Scientist: We start from a nanobody against Dabb, a stress responsive alpha-beta barrel domain protein from Euzebya.

The target sequence is MLTHIVLFDVDTPDNAEEVVRRLTEMAPKIDVVESLEVGRDVIGSDRSWQIGLIVKLADRDALDTYATHPEHVAVLEFIRAVVTRSAAVDFIS

The starting design is QVQLQESGGGLVQAGGSLRLSCAASGTSSSLGVMGWYRQAPGKEREFVATIYRVGGTDYADSVKGRFTISRDNAKNTVYLQMNSLKPEDTAVYYCAVAGGLVLRSVSDVAYWGQGTQVTVSS

This is the structural model for those sequences.
């Protein structure tokens, strides 16, 4: 099992809502996604990020399929236009 | 396919300045996360700076305060202003575009430029 985690900030709260909506709607269209959770931060502390994404995938091959999937690429193009910073981690468990 | 072409490298004395440019072609849309990496002789390629499409930036500790990354989204061009150059900054500098939303490790890079040599003499 590969866990793909992304934290990111975007330029406006309206765009944060749109990112969450697009990622939520994307998940069922990509067969290799075993689960996807996405949401906005509810704490708002100095160390908080605005958006958290967790994607569960079978392995590294599934991650590559996810990364290049047309539905993911379309959402990624929108996020690239609005993201102000991001971080990611990928781990096997 | 995105193609990246660096320019502005050269020989400079320590304490000097250079400005690198990287023009992207082969795409009709604005690129996302762009950045710069460098590779000194006998060393691994390392991260230098990243810039988000909306202007957020991050830097390697070794260049903070001396280097400034910027971009012109209309031209799909990214720049690196390098001030207070040291001999340790001598390297081939590579323009890079992320595959995803992060540009930090070399594995994050989807497209590399050809590289431009920067040589800082003491």
């Amino acid at each position: 099992m590969l866990t793909h985690i992304v934290l990111f900030d975007v330029d406006t709260p309206d765009n944060a809502e749109e990112v969450v909506r697009r990622l939520t709607e994307m998940a069922p269209k990509i067969d290799v996604v075993e689960s996807l959770e996405v949401g906005r931060d509810v704490i708002g502390s100095d160390r908080s990020w605005q958006i958290g994404l967790i994607v569960k995938l079978a392995d590294r091959d599934a991650l590559d399929t996810y990364a290049t999937h047309p539905e993911h690429v379309a959402v990624l193009e929108f996020i690239r236009a609005v993201v102000t910073r991001s971080a990611a981690v990928d781990f096997i468990s | 396919q995105v193609q990246l072409q660096e320019s502005g490298g050269g020989l400079v004395q320590a304490g000097g300045s250079l400005r690198l440019s990287c023009a992207a072609s082969g795409t009709s849309s604005s690129l996302g996360v762009m950045g710069w990496y460098r590779q000194a002789p006998g060393k691994e390629r390392e991260f230098v700076a990243t810039i988000y499409r909306v202007g957020g930036t991050d830097y390697a500790d070794s260049v903070k305060g001396r280097f400034t990354i910027s971009r012109d989204n209309a031209k799909n061009t990214v720049y690196l202003q390098m001030n207070s150059l040291k001999p340790e900054d001598t390297a081939v500098y590579y323009c890079a575009v992320a595959g995803g939303l992060v540009l930090r490790s070399v594995s994050d890079v989807a497209y590399w430029g050809q590289g431009t040599q920067v040589t800082v003499s003491s």

How does it sit?

Colleague: It lies where a target helix, ending at V82, leads through V83 into a strand. In the binder's CDR2, Y52 covers the target's V83, T84 and R85 and hydrogen-bonds to the S86 backbone. R53 rests on the target's R80 and A81, and V54 on V82 and T84.

In CDR3, G99 makes a backbone hydrogen bond to the target's R80. L101 lies against the helix at L76, I79 and R80 and makes a backbone hydrogen bond to S86, while V102 meets S86 and A87.

Numbering runs sequentially along each chain, not by an antibody scheme. All structures and binding effects here are predicted from modelled interfaces, not measured.

Scientist: Taking that design as the template, does G32P with G100L leave binding intact?

Colleague: No, it is predicted to impair binding. G32 in CDR1 grazes the target's R80, and G100 in CDR3 grazes L76 and R80. The variant finds no reliable pose. Glycine allows backbone shapes that proline and leucine resist, so either substitution might distort its loop.

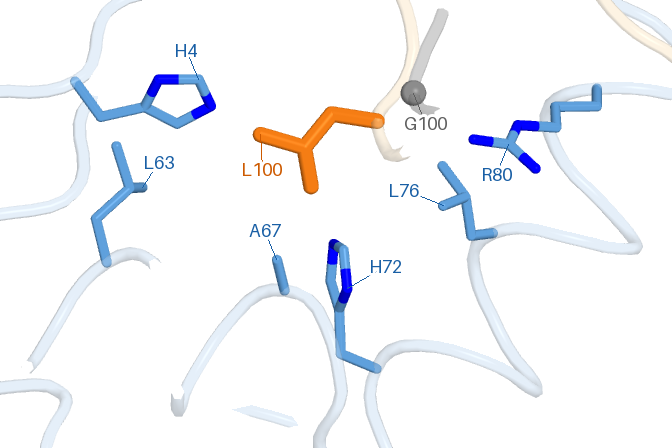
G100L near the target's L76 and R80, with the old side chain gray, the new one orange and target residues blue. These views use one predicted model apiece and draw its polar contacts as dashes; only those that persist from model to model count as bonds in the text.

Scientist: Would a variant with R53S, V54I and G99P outperform the template?

Colleague: No, it is predicted to underperform, and its placement is uncertain. Serine shortens the side chain lying on the target's R80 and A81, isoleucine adds bulk by V82, and proline restricts the backbone that bonds to R80. Any of these could be responsible.

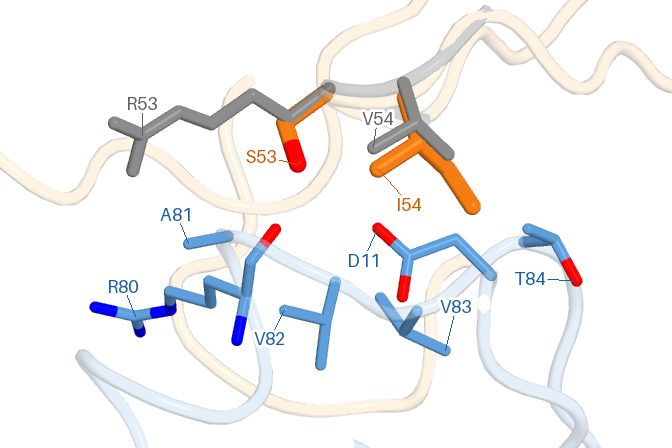
V54I and R53S laid onto the template's pose, near the target's R80, A81, V82 and T84.

Scientist: What is the expected outcome of Y52L with V54A?

Colleague: Probably diminished binding, with no dependable pose. Leucine lacks the flat ring that spreads over the target's V83 to R85, and alanine offers less surface to V82 and T84. Their effects cannot be separated here.

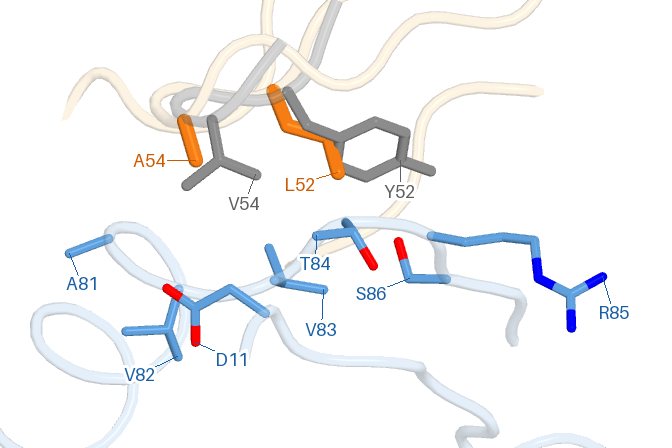
Y52L and V54A beside the target's V82 to S86.

Scientist: Is the S30V and L101I variant a tighter or a looser binder?

Colleague: Much tighter, by prediction, and it becomes the template. Position 30 in CDR1 has no lasting target contact either way. I101 keeps the backbone bond to the target's S86 and the contact with I79, but turns from L76 toward F8, V83 and S86. Branching closer to the backbone may suit this hydrophobic patch between helix and sheet, though V30 could contribute indirectly.

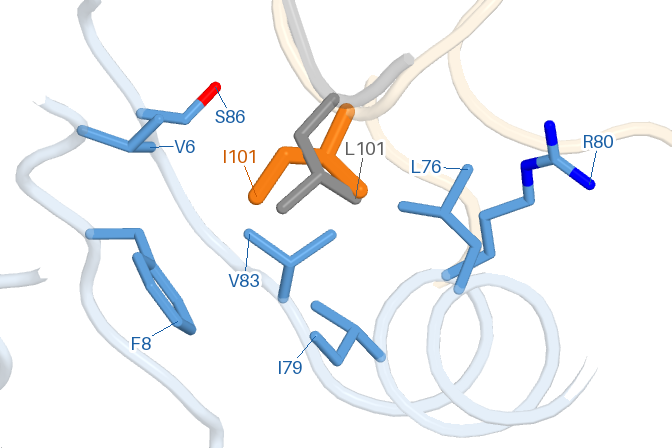
L101I among the target's F8, L76, I79, V83 and S86.

Scientist: Can I order V54A with G99A without worrying about losing binding?

Colleague: Yes, binding is predicted to improve, and both carry forward. In this template V54 rests on the target's T84, whereas A54 rests on V82. A99 retains the backbone bond to R80. Alanine might fit more easily at 54 or steady CDR3 at 99, but neither gets individual credit.

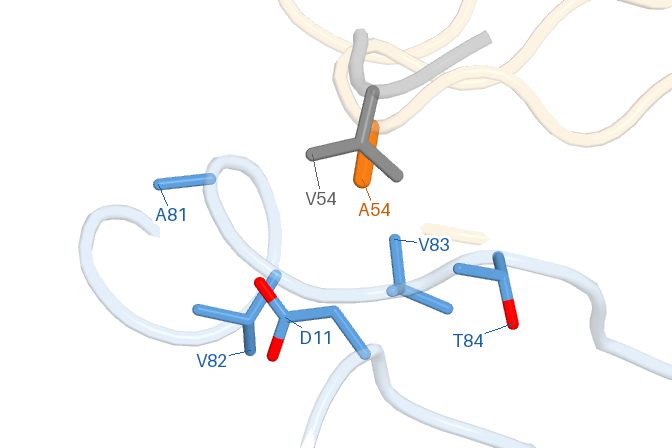
V54A near the target's V82 and T84.

Scientist: In what direction, if any, would Y52S with G56Q move binding?

Colleague: Sharply downward in the prediction, without a credible pose. Serine removes the ring covering the target's V83 to R85, along with the reach for tyrosine's hydrogen bonds to S86. Glutamine adds a long side chain in CDR2 where G56 only brushes T84. Lost packing and crowding are both plausible.

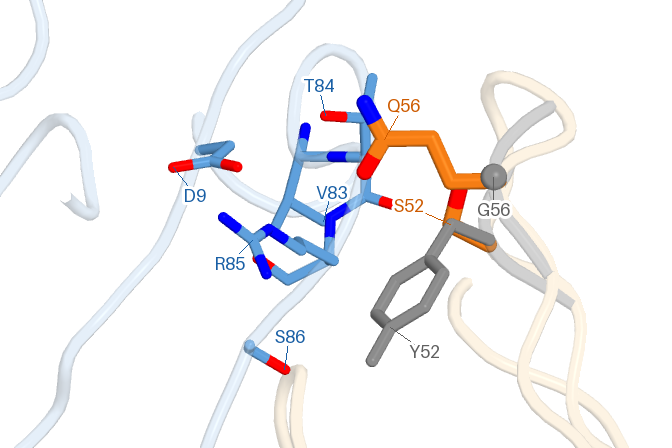
Y52S and G56Q laid onto the template's pose, along the target's V83 to S86.

Scientist: Does binding survive A54V with A99W?

Colleague: It is predicted to suffer badly. V54 touches the target's V82 and T84, and W99 keeps the backbone bond to R80 while reaching A67. However, the pose shifts and the binder's R53 loses its packing on A81. Accommodating the larger side chains may displace the binder, so a new contact need not mean a better fit.

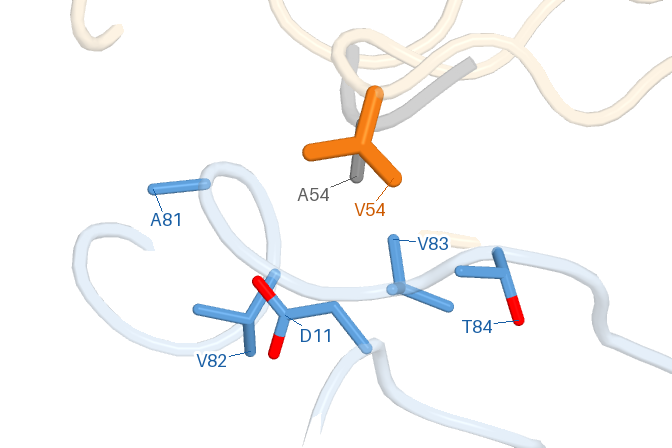
A54V near the target's V82 and T84.

Scientist: Is it fair to say that G32N, Y52F and I101L together beat the template?

Colleague: No, they are predicted to fall far short, with no trustworthy pose. Asparagine adds bulk beside the target's R80, phenylalanine drops the hydroxyl near S86, and leucine reshapes the contact with F8 and V83. The culprit is unclear.

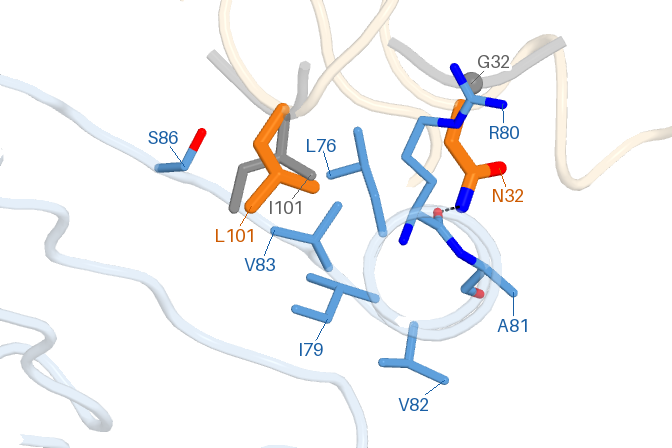
I101L and G32N near the target's I79, R80, V83 and S86.

Scientist: What should I expect from Y52M, R53K and A99I?

Colleague: Probably much weaker binding. M52 still covers the target's V83 to R85 but makes no hydrogen bond to S86. K53 only skims R80, where arginine lay against R80 and A81. I99 preserves the backbone bond to R80. Flexible methionine may be a poor stand-in for a ring, or isoleucine too bulky at 99, but the contacts do not settle it.

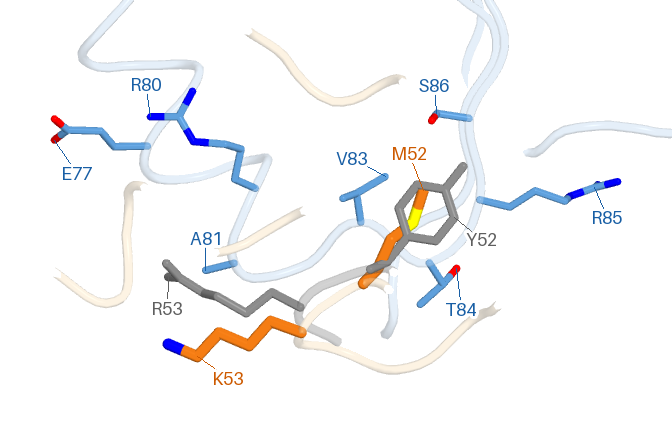
Y52M and R53K near the target's R80, A81 and V83 to S86.

Scientist: Do R53L, G100T and I101R make a tighter or a looser binder?

Colleague: A far looser one is predicted, and no pose is convincing. Arginine brings charge to the spot where I101 meets the target's F8, I79 and V83, which is probably costly. Leucine also alters the contact with R80 and A81, and threonine restricts a glycine position beside L76.

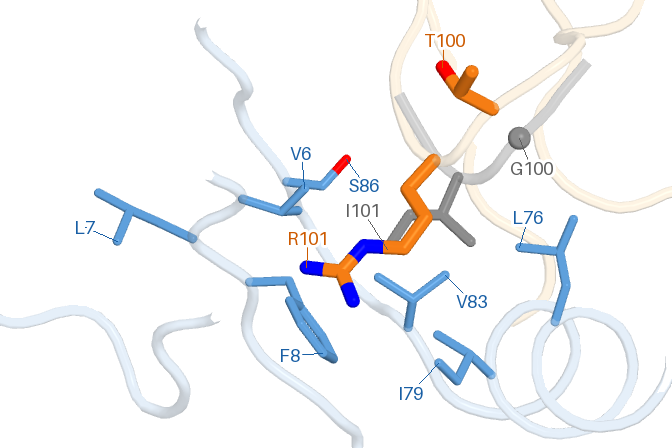
I101R and G100T laid onto the template's pose, near the target's F8, L76, I79 and V83.

Scientist: Is G56T with I101M safe to order?

Colleague: No, predicted binding drops steeply and the pose becomes uncertain. Methionine is hydrophobic but lacks isoleucine's compact branch, so shape may matter against the target's F8 and V83. Alternatively, threonine may crowd T84 or strain CDR2.

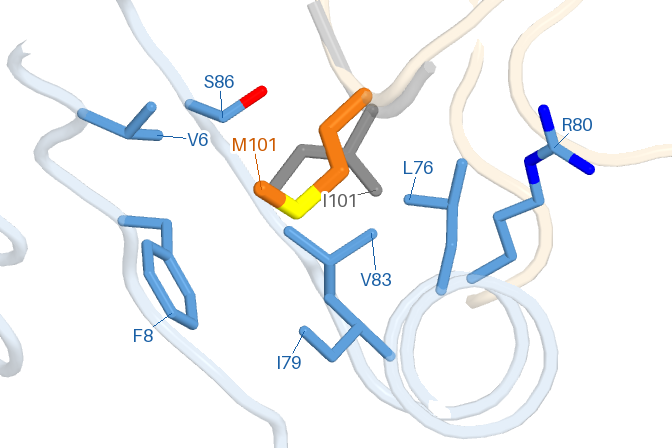
I101M among the target's F8, I79, V83 and S86.

Scientist: Which way would R53L with I101L move binding?

Colleague: Far downward, as modelled, with no reliable placement. Leucine shortens the side chain against the target's R80 and A81 and removes its charge. L101 has a pose in the starting design, so reverting that position may not be the whole explanation.

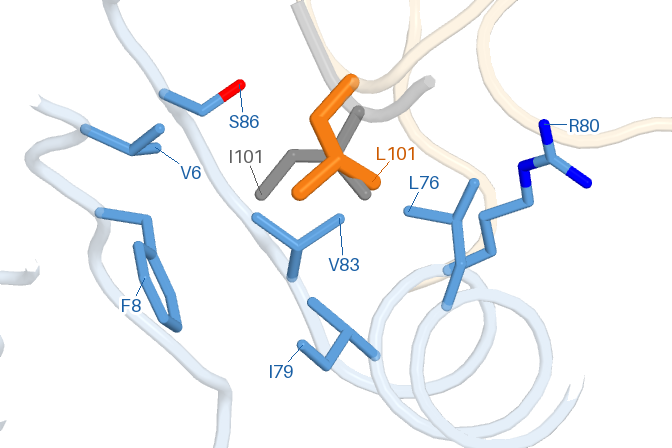
I101L near the target's F8, L76, I79 and V83.

Scientist: Does A98Q with A99W leave binding intact?

Colleague: No, a severe loss is predicted, and the variant has no settled pose. In CDR3, A98 just brushes the target's R80 and A99 bonds to it through the backbone. There may be too little room for large side chains so close to the helix.

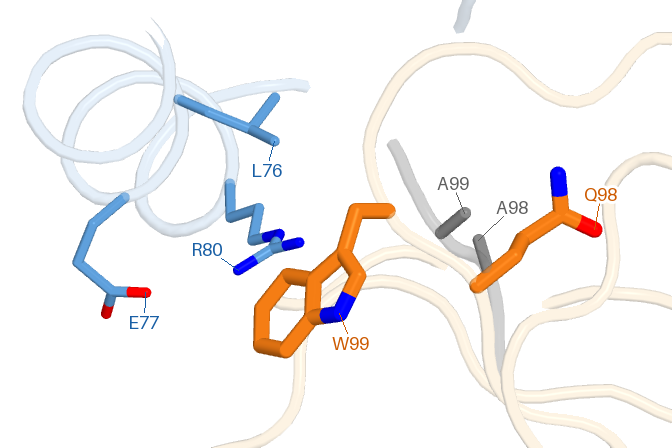
A99W and A98Q laid onto the template's pose, near the target's L76, E77 and R80.

Scientist: Would R53Y with A54V outperform the template?

Colleague: No, it is predicted to do much worse, without a dependable pose. A rigid ring replaces the flexible arginine on the target's R80 and A81, and valine enlarges the neighbour facing V82. Together they may overfill the space at the helix end.

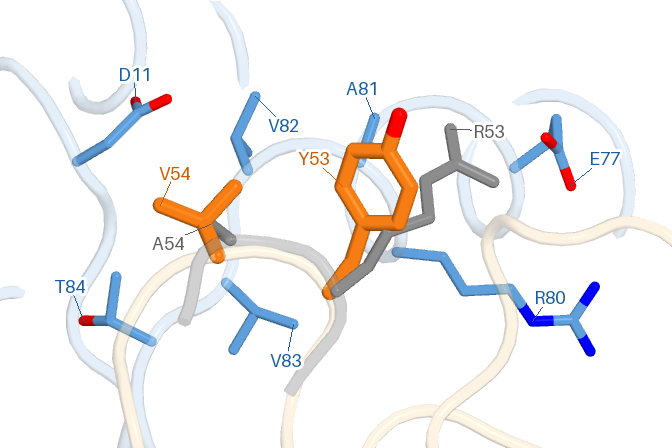
A54V and R53Y laid onto the template's pose, near the target's R80, A81 and V82.

Scientist: What is the likely outcome of A54V with I101R?

Colleague: Predicted binding is greatly diminished, and no clear pose emerges. Valine at 54 is compatible with this site in earlier designs, so I suspect the arginine more. It again puts a charge where isoleucine meets the target's hydrophobic F8, I79 and V83.

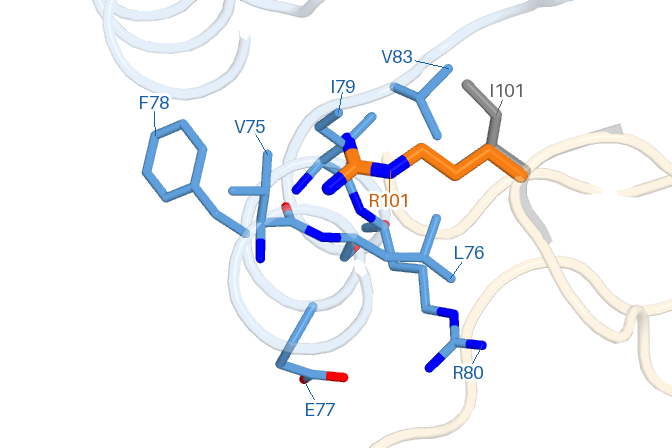
I101R laid onto the template's pose, near the target's L76, I79, R80 and V83.

Scientist: Is the R53P and A54S variant tighter or looser?

Colleague: Much looser, by prediction, and it sits differently. P53 leaves the target's R80 and A81 and only grazes A67 and T68, while S54 moves from V82 to V73. Proline may reshape CDR2, and polar serine may suit V82 less well than alanine does.

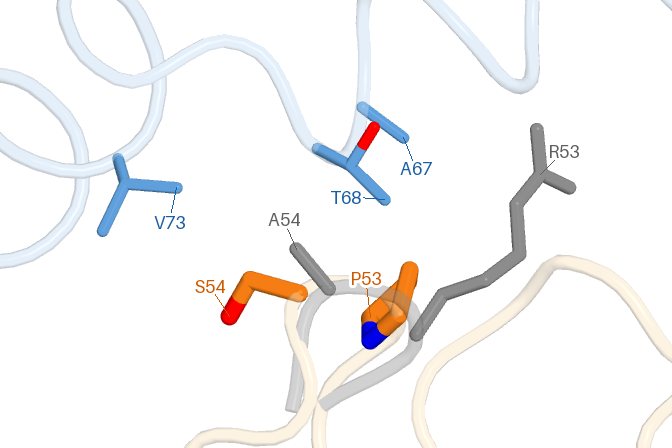
A54S and R53P near the target's A67, T68 and V73, with the old binder laid onto the new pose.

Scientist: Can I order V30L with I101L and keep binding?

Colleague: No, the prediction is a drop. L30 gains only a glancing contact with the target's R80. L101 keeps the backbone bond to S86 but returns to L76, I79 and R80, giving up F8 and V83, and the binder's R53 loses its packing on A81. This supports a preference for isoleucine at 101, although position 30 changes too.

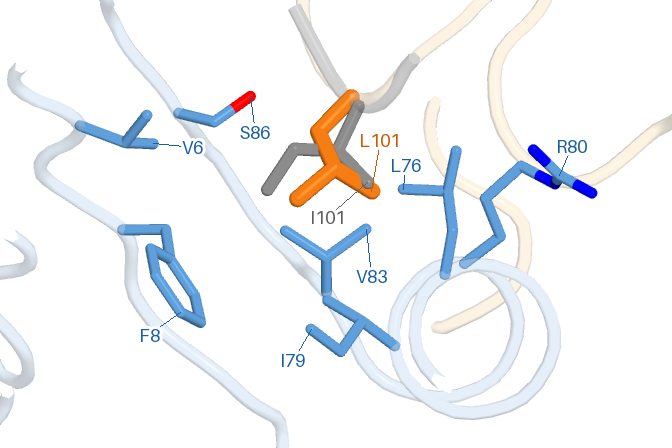
I101L among the target's F8, L76, I79, R80 and V83.

Scientist: In what direction would V33I, Y52F and R53K move binding?

Colleague: Upward in the prediction, so this becomes the template. In CDR1, V33 hardly reaches the target's V83, whereas the longer I33 lies against both R80 and V83. The binder's S29 also gains packing on E77 and a backbone bond to R80.

There are costs: F52 still covers the target's V83 to R85 but loses the hydrogen bonds to S86, K53 only skims R80, and I101 stops packing on V83 and S86. The new CDR1 contacts may outweigh these. Since Y52F and R53K also appear in much poorer variants, their effects seem to depend on the accompanying substitutions.

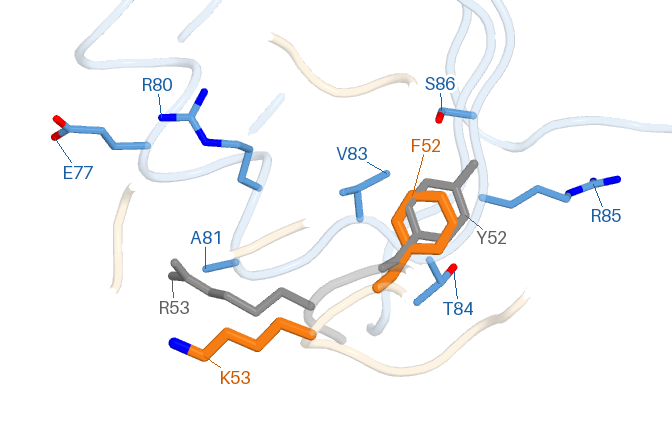
Y52F and R53K near the target's R80, A81 and V83 to S86.

Scientist: Which design is best overall?

Colleague: That one, carrying S30V, V33I, Y52F, R53K, V54A, G99A and L101I. It has a confidently modelled interface and is predicted to bind far better than the start.

Its sequence is QVQLQESGGGLVQAGGSLRLSCAASGTSSVLGIMGWYRQAPGKEREFVATIFKAGGTDYADSVKGRFTISRDNAKNTVYLQMNSLKPEDTAVYYCAVAAGIVLRSVSDVAYWGQGTQVTVSS

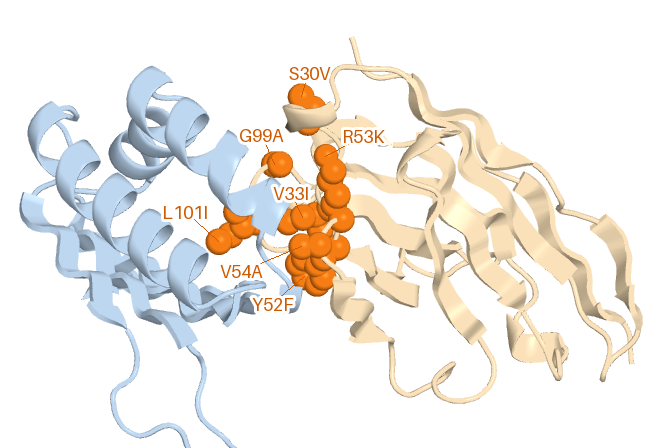
The final complex, with the target pale blue, the binder pale orange and side chains that differ from the start as orange spheres.

Scientist: So what does this target want from a binder?

Colleague: The predictions favor hydrophobic packing around the helix end and the following strand, secured by backbone hydrogen bonds. They favor isoleucine at binder position 101, against the target's V6, F8 and I79, with its backbone bonded to S86 and V102 alongside on S86 and A87. An aromatic ring at 52 covers V83 to R85, and its hydroxyl appears dispensable.

The target's R80 takes backbone bonds from the binder's S29 and A99 and packing from I33. Small residues are favored at 54, facing V82, and at 99. The better designs keep arginine or lysine at 53, A98, and glycine at 32, 56 and 100.

The predictions argue against charge at 101, losing the ring at 52, bulk at 98 or 99, and proline at 32, 53 or 99. Every variant combines substitutions, so each of these preferences remains an inference.